User: My target is an ASCH domain-containing protein from Nostocales, possibly just one domain of it. Where does this nanobody sit?

Target: MKALSVRQPWAWAIIYALKDIENRGWPIHYRGDILIHAAKTCTKKEYQVAREFCQGMGIVIPDLISLRRGQVIGIVTIVDCKFSQVASGWGLPGQYHWKLENPREITPIPYIGRLGIFEVPDDLVMEVAA

Starting nanobody: ELQLVESGGGLVQAGGSLTVSCAASGSGFEIDIMGWSRQAPGKERELVAEISSDGDTYYADTVKGRFTISRDNAKNTLYLQMNSLKPEDTAMYYCAADAADWTGYIQDDYWGQGTQVTVSG

This is the structural model for those sequences.
Amino acid sequence: MKALSVRQPWAWAIIYALKDIENRGWPIHYRGDILIHAAKTCTKKEYQVAREFCQGMGIVIPDLISLRRGQVIGIVTIVDCKFSQVASGWGLPGQYHWKLENPREITPIPYIGRLGIFEVPDDLVMEVAA
Amino acid sequence: ELQLVESGGGLVQAGGSLTVSCAASGSGFEIDIMGWSRQAPGKERELVAEISSDGDTYYADTVKGRFTISRDNAKNTLYLQMNSLKPEDTAMYYCAADAADWTGYIQDDYWGQGTQVTVSG
């Protein structure tokens, strides 16, 4: 199953806070489900910036120590990709906006993140029942 | 802006050894994953090895036991020690990093320009 490594707390926001745009400097042509891997690296400064951003949207994020890192945490569906010069909700100007839908939890999988889009064995993936 | 500059490529005889390195420079970036990929003429780029910020490694099957990836986080420098080199290891070797600006707000994959490794014999 395809996977992408995303910095915390943005990975949390995709799965739990309806973050529906991932900002990247390159376009994606793949459409379908992708695993979200929470990156190992997250600084206090990164966390504080994201906390302020989410607060401006009315979203309270978990404490830094509570955020899962170095793990696959969920599944989301990539449905579109467009370059935008204009900010839009979770979308930043001057970025490719990867449009995301249908976020859902999985049983977390400790996993080493990879560059770009990488593969995680399907038999490791267990969706959490609703 | 984060810049990745490879060095140490060259011509080496089969069975020989070579170390390539990659220096990451630029203020305001936090690097998570670093790695090496390679591309031979007329072939697709292939992953060689990757290393996390805490030292966990991944190797392609074609290089396991012959190549060793390492990084110096204090210097933001990535290394690839290549031993028992074969003619099929001939390729342009690219350094890559998954990094975000200091805010974590913009995350992307960054690539160097490559360093040529040629294995003769």

Model: It covers a site that includes the target's basic Arg7, Lys40 and Arg114, nonpolar Trp10, Val49 and Phe53, and loop backbone at Gly25 and Leu115. Numbering is sequential along each chain. All structures and binding effects here are computed, not measured.

User: What does E50Y do?

Model: Binder Glu50, in CDR2, forms a salt bridge with target Arg114 and a hydrogen bond to the Leu115 backbone. With tyrosine, the modelled interface deteriorates. The ring lies against both residues but makes neither bond, suggesting that the carboxylate matters.

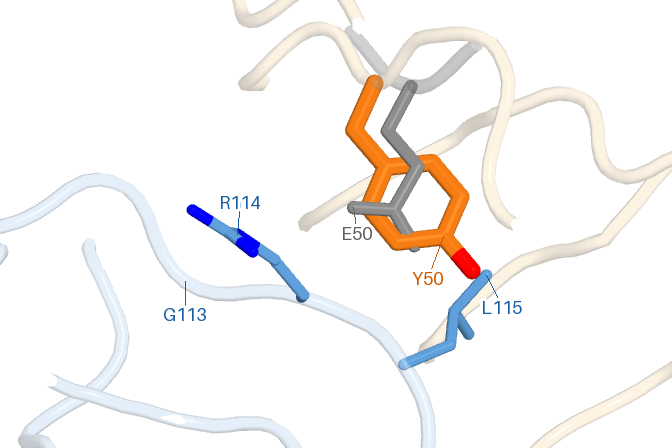
E50Y near target Gly113, Arg114 and Leu115, with the old side chain gray, the new orange and target residues blue. Only one of the repeated predictions is pictured each time, with dashes for its possible hydrogen bonds; the text counts only contacts that most of the models share.

User: And Y58N?

Model: Binder Tyr58, also in CDR2, rests against target Arg114. The replacement is expected to enhance affinity, so this mutant becomes the parent sequence. Asparagine keeps that contact, although binder Glu50 loses its packing with target Leu115, and binder Asp109 its hydrogen bond to target Gly116. A small amide may suit the arginine better.

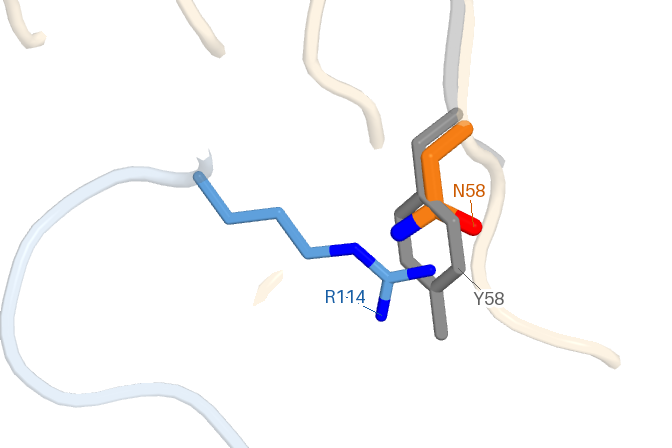
Y58N beside target Arg114.

User: What about E30D?

Model: In CDR1, binder Glu30 touches target Thr43 and hydrogen-bonds through its backbone to Arg7. This mutant is expected to reduce affinity. Aspartate keeps the bond but leaves Thr43 and sits near target Glu46, so like charges probably repel in this pose.

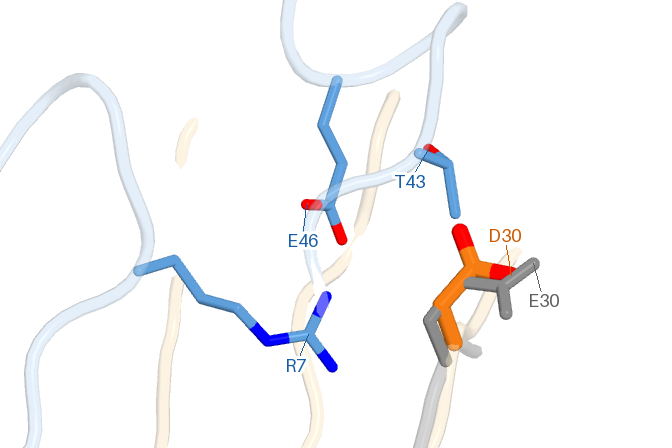
E30D with target Arg7, Thr43 and Glu46.

User: How does M34Y fare?

Model: Binder Met34, in CDR1, only grazes target Leu115. The modelled interface is essentially unchanged. Tyrosine hardly reaches the target either, which may explain why. Methionine stays.

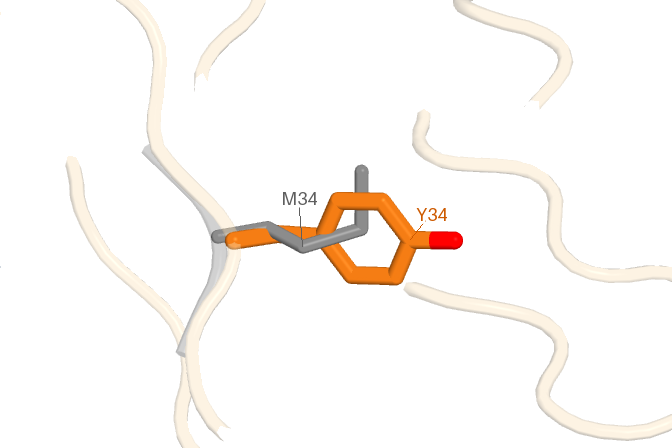
M34Y, with no target residue close enough to draw.

User: And D109L?

Model: Binder Asp109, in CDR3, now has only marginal contact with target Trp26 and Gly116. The modelled interface improves, and leucine joins the parent sequence. It nestles against target Leu115, plausibly trading an underused charge for hydrophobic contact. Binder Asp54 also gains packing against target Lys40.

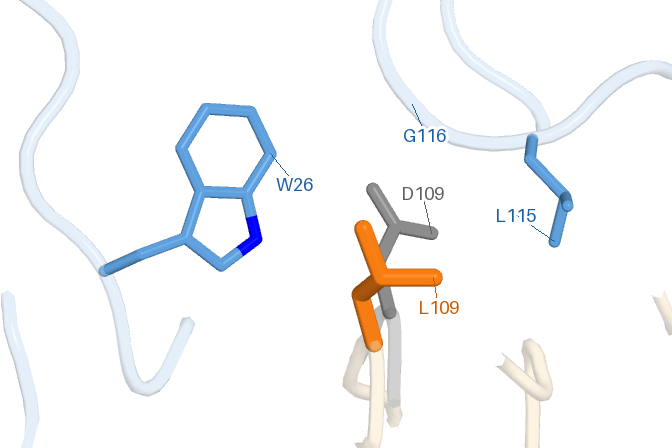
D109L with target Trp26, Leu115 and Gly116.

User: What happens with I33E?

Model: Binder Ile33, in CDR1, lies along target Gly113, Arg114 and Leu115. Glutamate is expected to reduce affinity. It touches the same residues, but binder Ser53 loses its hydrogen bond to target Thr41. Partly burying a charge is a likely cost.

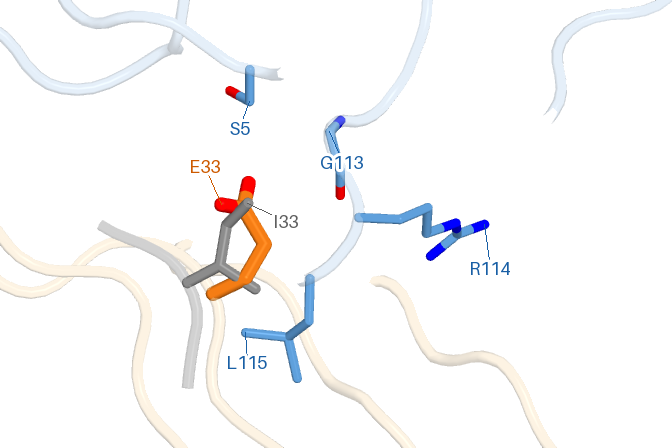
I33E with target Ser5, Gly113, Arg114 and Leu115.

User: And E30L/I33V together?

Model: Binder Glu30 meets target Arg7 and Thr43, while binder Ile33 lines the target's Gly113 loop. The modelled interface deteriorates. Leu30 touches target Arg7 and Glu46 without the backbone bond, and Val33 no longer reaches Gly113. Binder Asp32 and Ser53 also lose their bonds to target Thr41. Either replacement could be responsible.

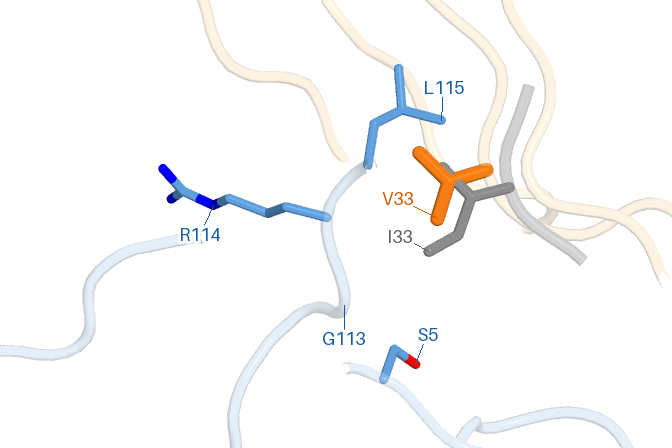
I33V with target Ser5, Gly113, Arg114 and Leu115.

User: What does A96L change?

Model: Binder Ala96, in CDR3, scarcely reaches target Leu115. Predicted affinity stays about level, and the parent sequence keeps alanine. Leucine does close the gap to Leu115, but that contact apparently adds little.

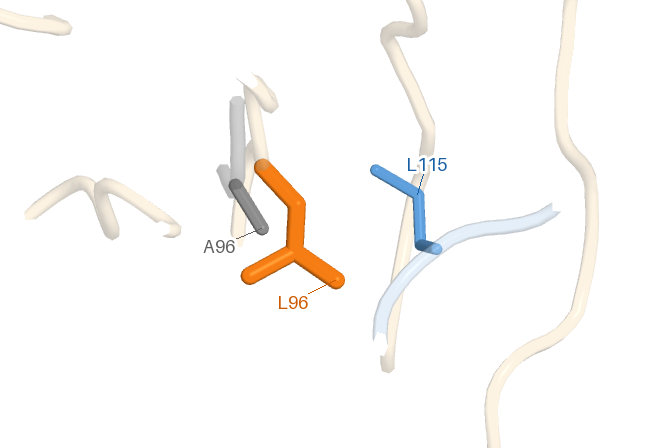
A96L beside target Leu115.

User: How about D32K/Y105R?

Model: Binder Asp32, in CDR1, hydrogen-bonds to target Thr41, and binder Tyr105, in CDR3, sits among target Trp10, Val49, Phe53 and Leu92. Here the modelled interface deteriorates sharply. Lys32 leaves Thr41 and lies near target Arg7, Arg105 loses Val49, and binder Glu30 and Ser53 lose their hydrogen bonds to the target. Repulsion from Arg7 and a charge on a nonpolar patch may both contribute.

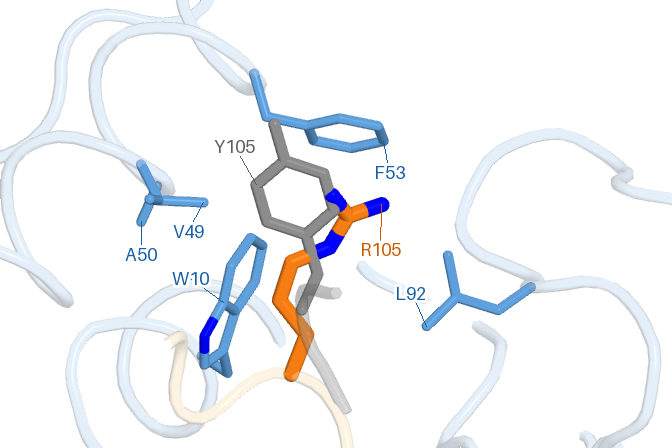
Y105R with target Trp10, Val49, Phe53 and Leu92.

User: And D108W?

Model: Binder Asp108, in CDR3, hydrogen-bonds to target Trp26 and the Gly25 backbone. Tryptophan is expected to reduce affinity greatly. The mutant cannot be placed reliably, so its contacts are unknown, but a bulky ring is unlikely to reproduce a carboxylate's bonds.

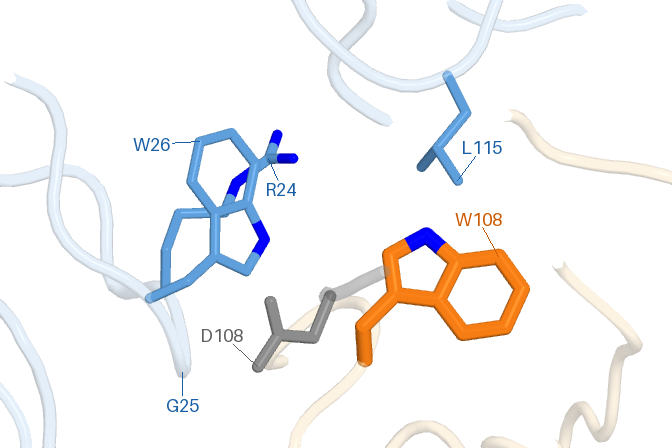
D108W with target Arg24, Gly25, Trp26 and Leu115.

User: What about I31V?

Model: Binder Ile31, in CDR1, merely brushes target Arg7 and Thr41. The modelled interface holds steady, and isoleucine remains. Valine is just as peripheral, so losing one carbon probably matters little.

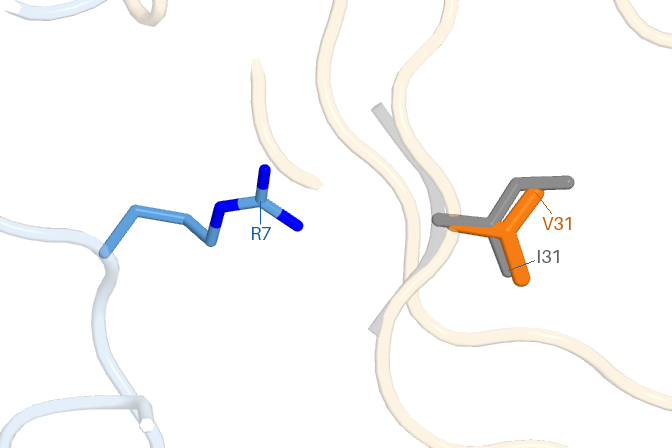
I31V near target Arg7.

User: And I106L?

Model: Binder Ile106, in CDR3, leans on target Gln95. Expected affinity is much the same, so the replacement is not kept. Leucine adds target Asn23 and Leu92, while binder Tyr105 gains a bond to the target's Trp90 backbone and loses Val49. These shifts may cancel.

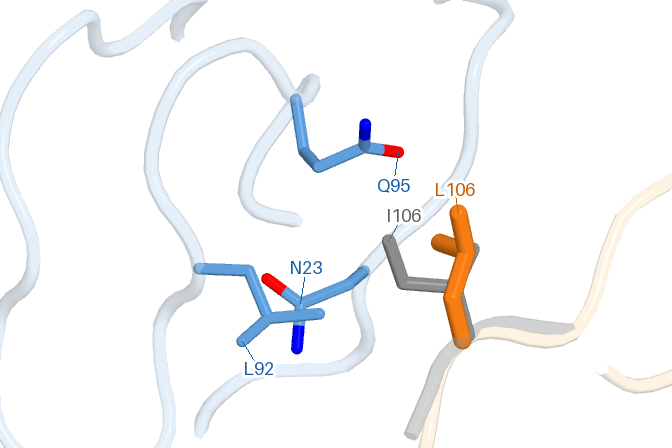
I106L with target Asn23, Leu92 and Gln95.

User: How does A96Y/W102I do?

Model: Within CDR3, binder Ala96 is at the fringe of target Leu115, and binder Trp102 covers target Lys45 and Glu46. The modelled interface deteriorates markedly. Tyr96 reaches Leu115, Ile102 largely withdraws from both charged residues, and binder Tyr105 shifts from target Val49 toward Lys19 and Trp90. The contacts do not settle which replacement does the harm.

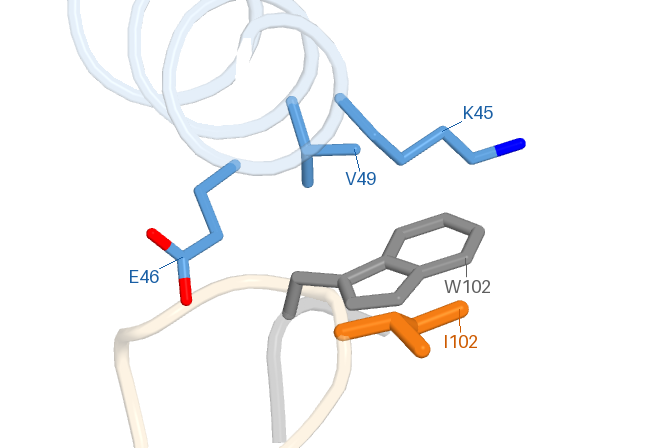
W102I with target Lys45, Glu46 and Val49.

User: What does A100T do?

Model: Binder Ala100, in CDR3, contacts target Arg7. Predicted affinity hardly moves, and alanine stays. Threonine keeps Arg7 and hydrogen-bonds to target Glu46, and the binder's Trp102 backbone bonds to target Lys45. The new bonds may only repay the cost of displacing water.

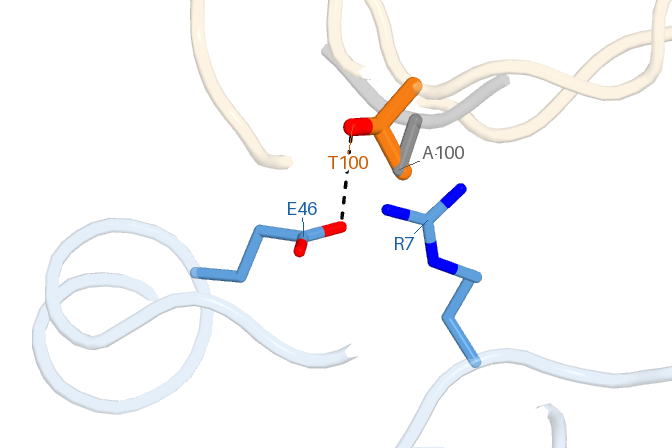
A100T with target Arg7 and Glu46.

User: And Y105F?

Model: Binder Tyr105 occupies the target patch of Trp10, Val49, Phe53 and Leu92. The modelled interface is about as good, and the parent sequence retains tyrosine. Phenylalanine keeps all but Val49, which binder Thr103 picks up, so the hydroxyl seems dispensable.

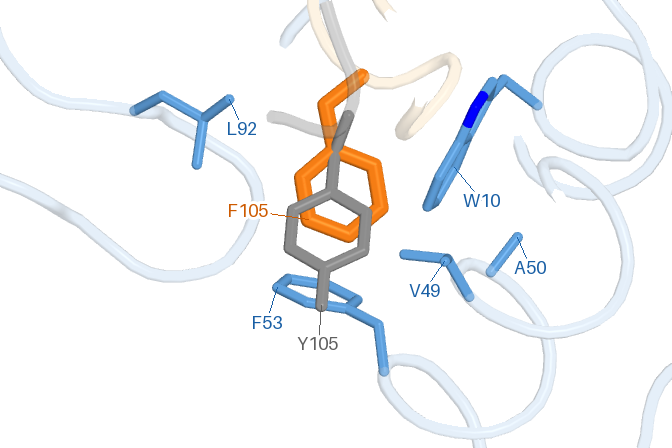
Y105F with target Trp10, Val49, Phe53 and Leu92.

User: What about E30D/W102P?

Model: Binder Glu30 contacts target Arg7 and Thr43, and binder Trp102 lies over target Lys45 and Glu46. The pair is expected to enhance affinity and enters the parent sequence. Asp30 keeps both contacts, adding a salt bridge to Arg7 and a hydrogen bond to target Thr41, despite nearby Glu46. Binder Asp32 and Ser53 give up their Thr41 bonds, and Pro102 only skims Lys45. Since E30D alone was unfavorable in an earlier parent sequence, proline may reshape CDR3 and let aspartate settle differently, but no mutant isolates W102P.

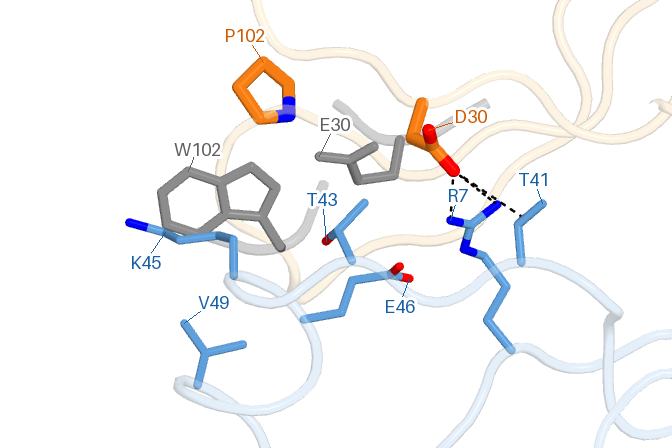
E30D/W102P with target Arg7, Thr41, Thr43, Lys45 and Glu46.

User: Which design ranks highest overall?

Model: The one carrying E30D/Y58N/W102P/D109L. Its modelled interface is confidently placed and improves greatly on the start.

Its sequence: ELQLVESGGGLVQAGGSLTVSCAASGSGFDIDIMGWSRQAPGKERELVAEISSDGDTNYADTVKGRFTISRDNAKNTLYLQMNSLKPEDTAMYYCAADAADPTGYIQDLYWGQGTQVTVSG

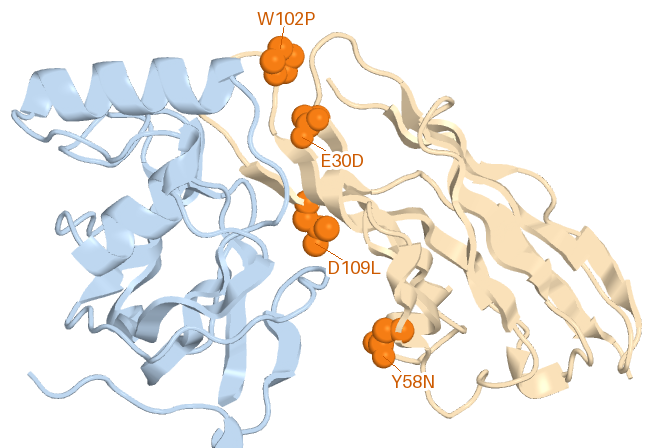
The final complex, with the target pale blue, the binder pale orange and side chains that differ from the start as orange spheres.

User: So what does this target want from a binder?

Model: The predictions favor acidic side chains facing its basic ones: binder Asp30, Glu50 and Asp54 pair with target Arg7, Arg114 and Lys40, respectively, though Asp30 is favored only alongside Pro102. Binder Asn58 adds a hydrogen bond to Arg114. Binder Asp108 bonds to the target backbone at Gly25, as the unvaried binder Gln107 does at Ser5 and Arg7.

They also favor aliphatic side chains at binder positions 33 and 109, against target Leu115, and an aromatic ring at binder position 105, against target Trp10 and Phe53.

They disfavor bulky aromatics at binder positions 50 and 108, a negative charge at 33, and the combinations D32K/Y105R, A96Y/W102I and E30L/I33V. Extra contact alone, as at binder positions 96, 100 and 106, brings no clear predicted gain.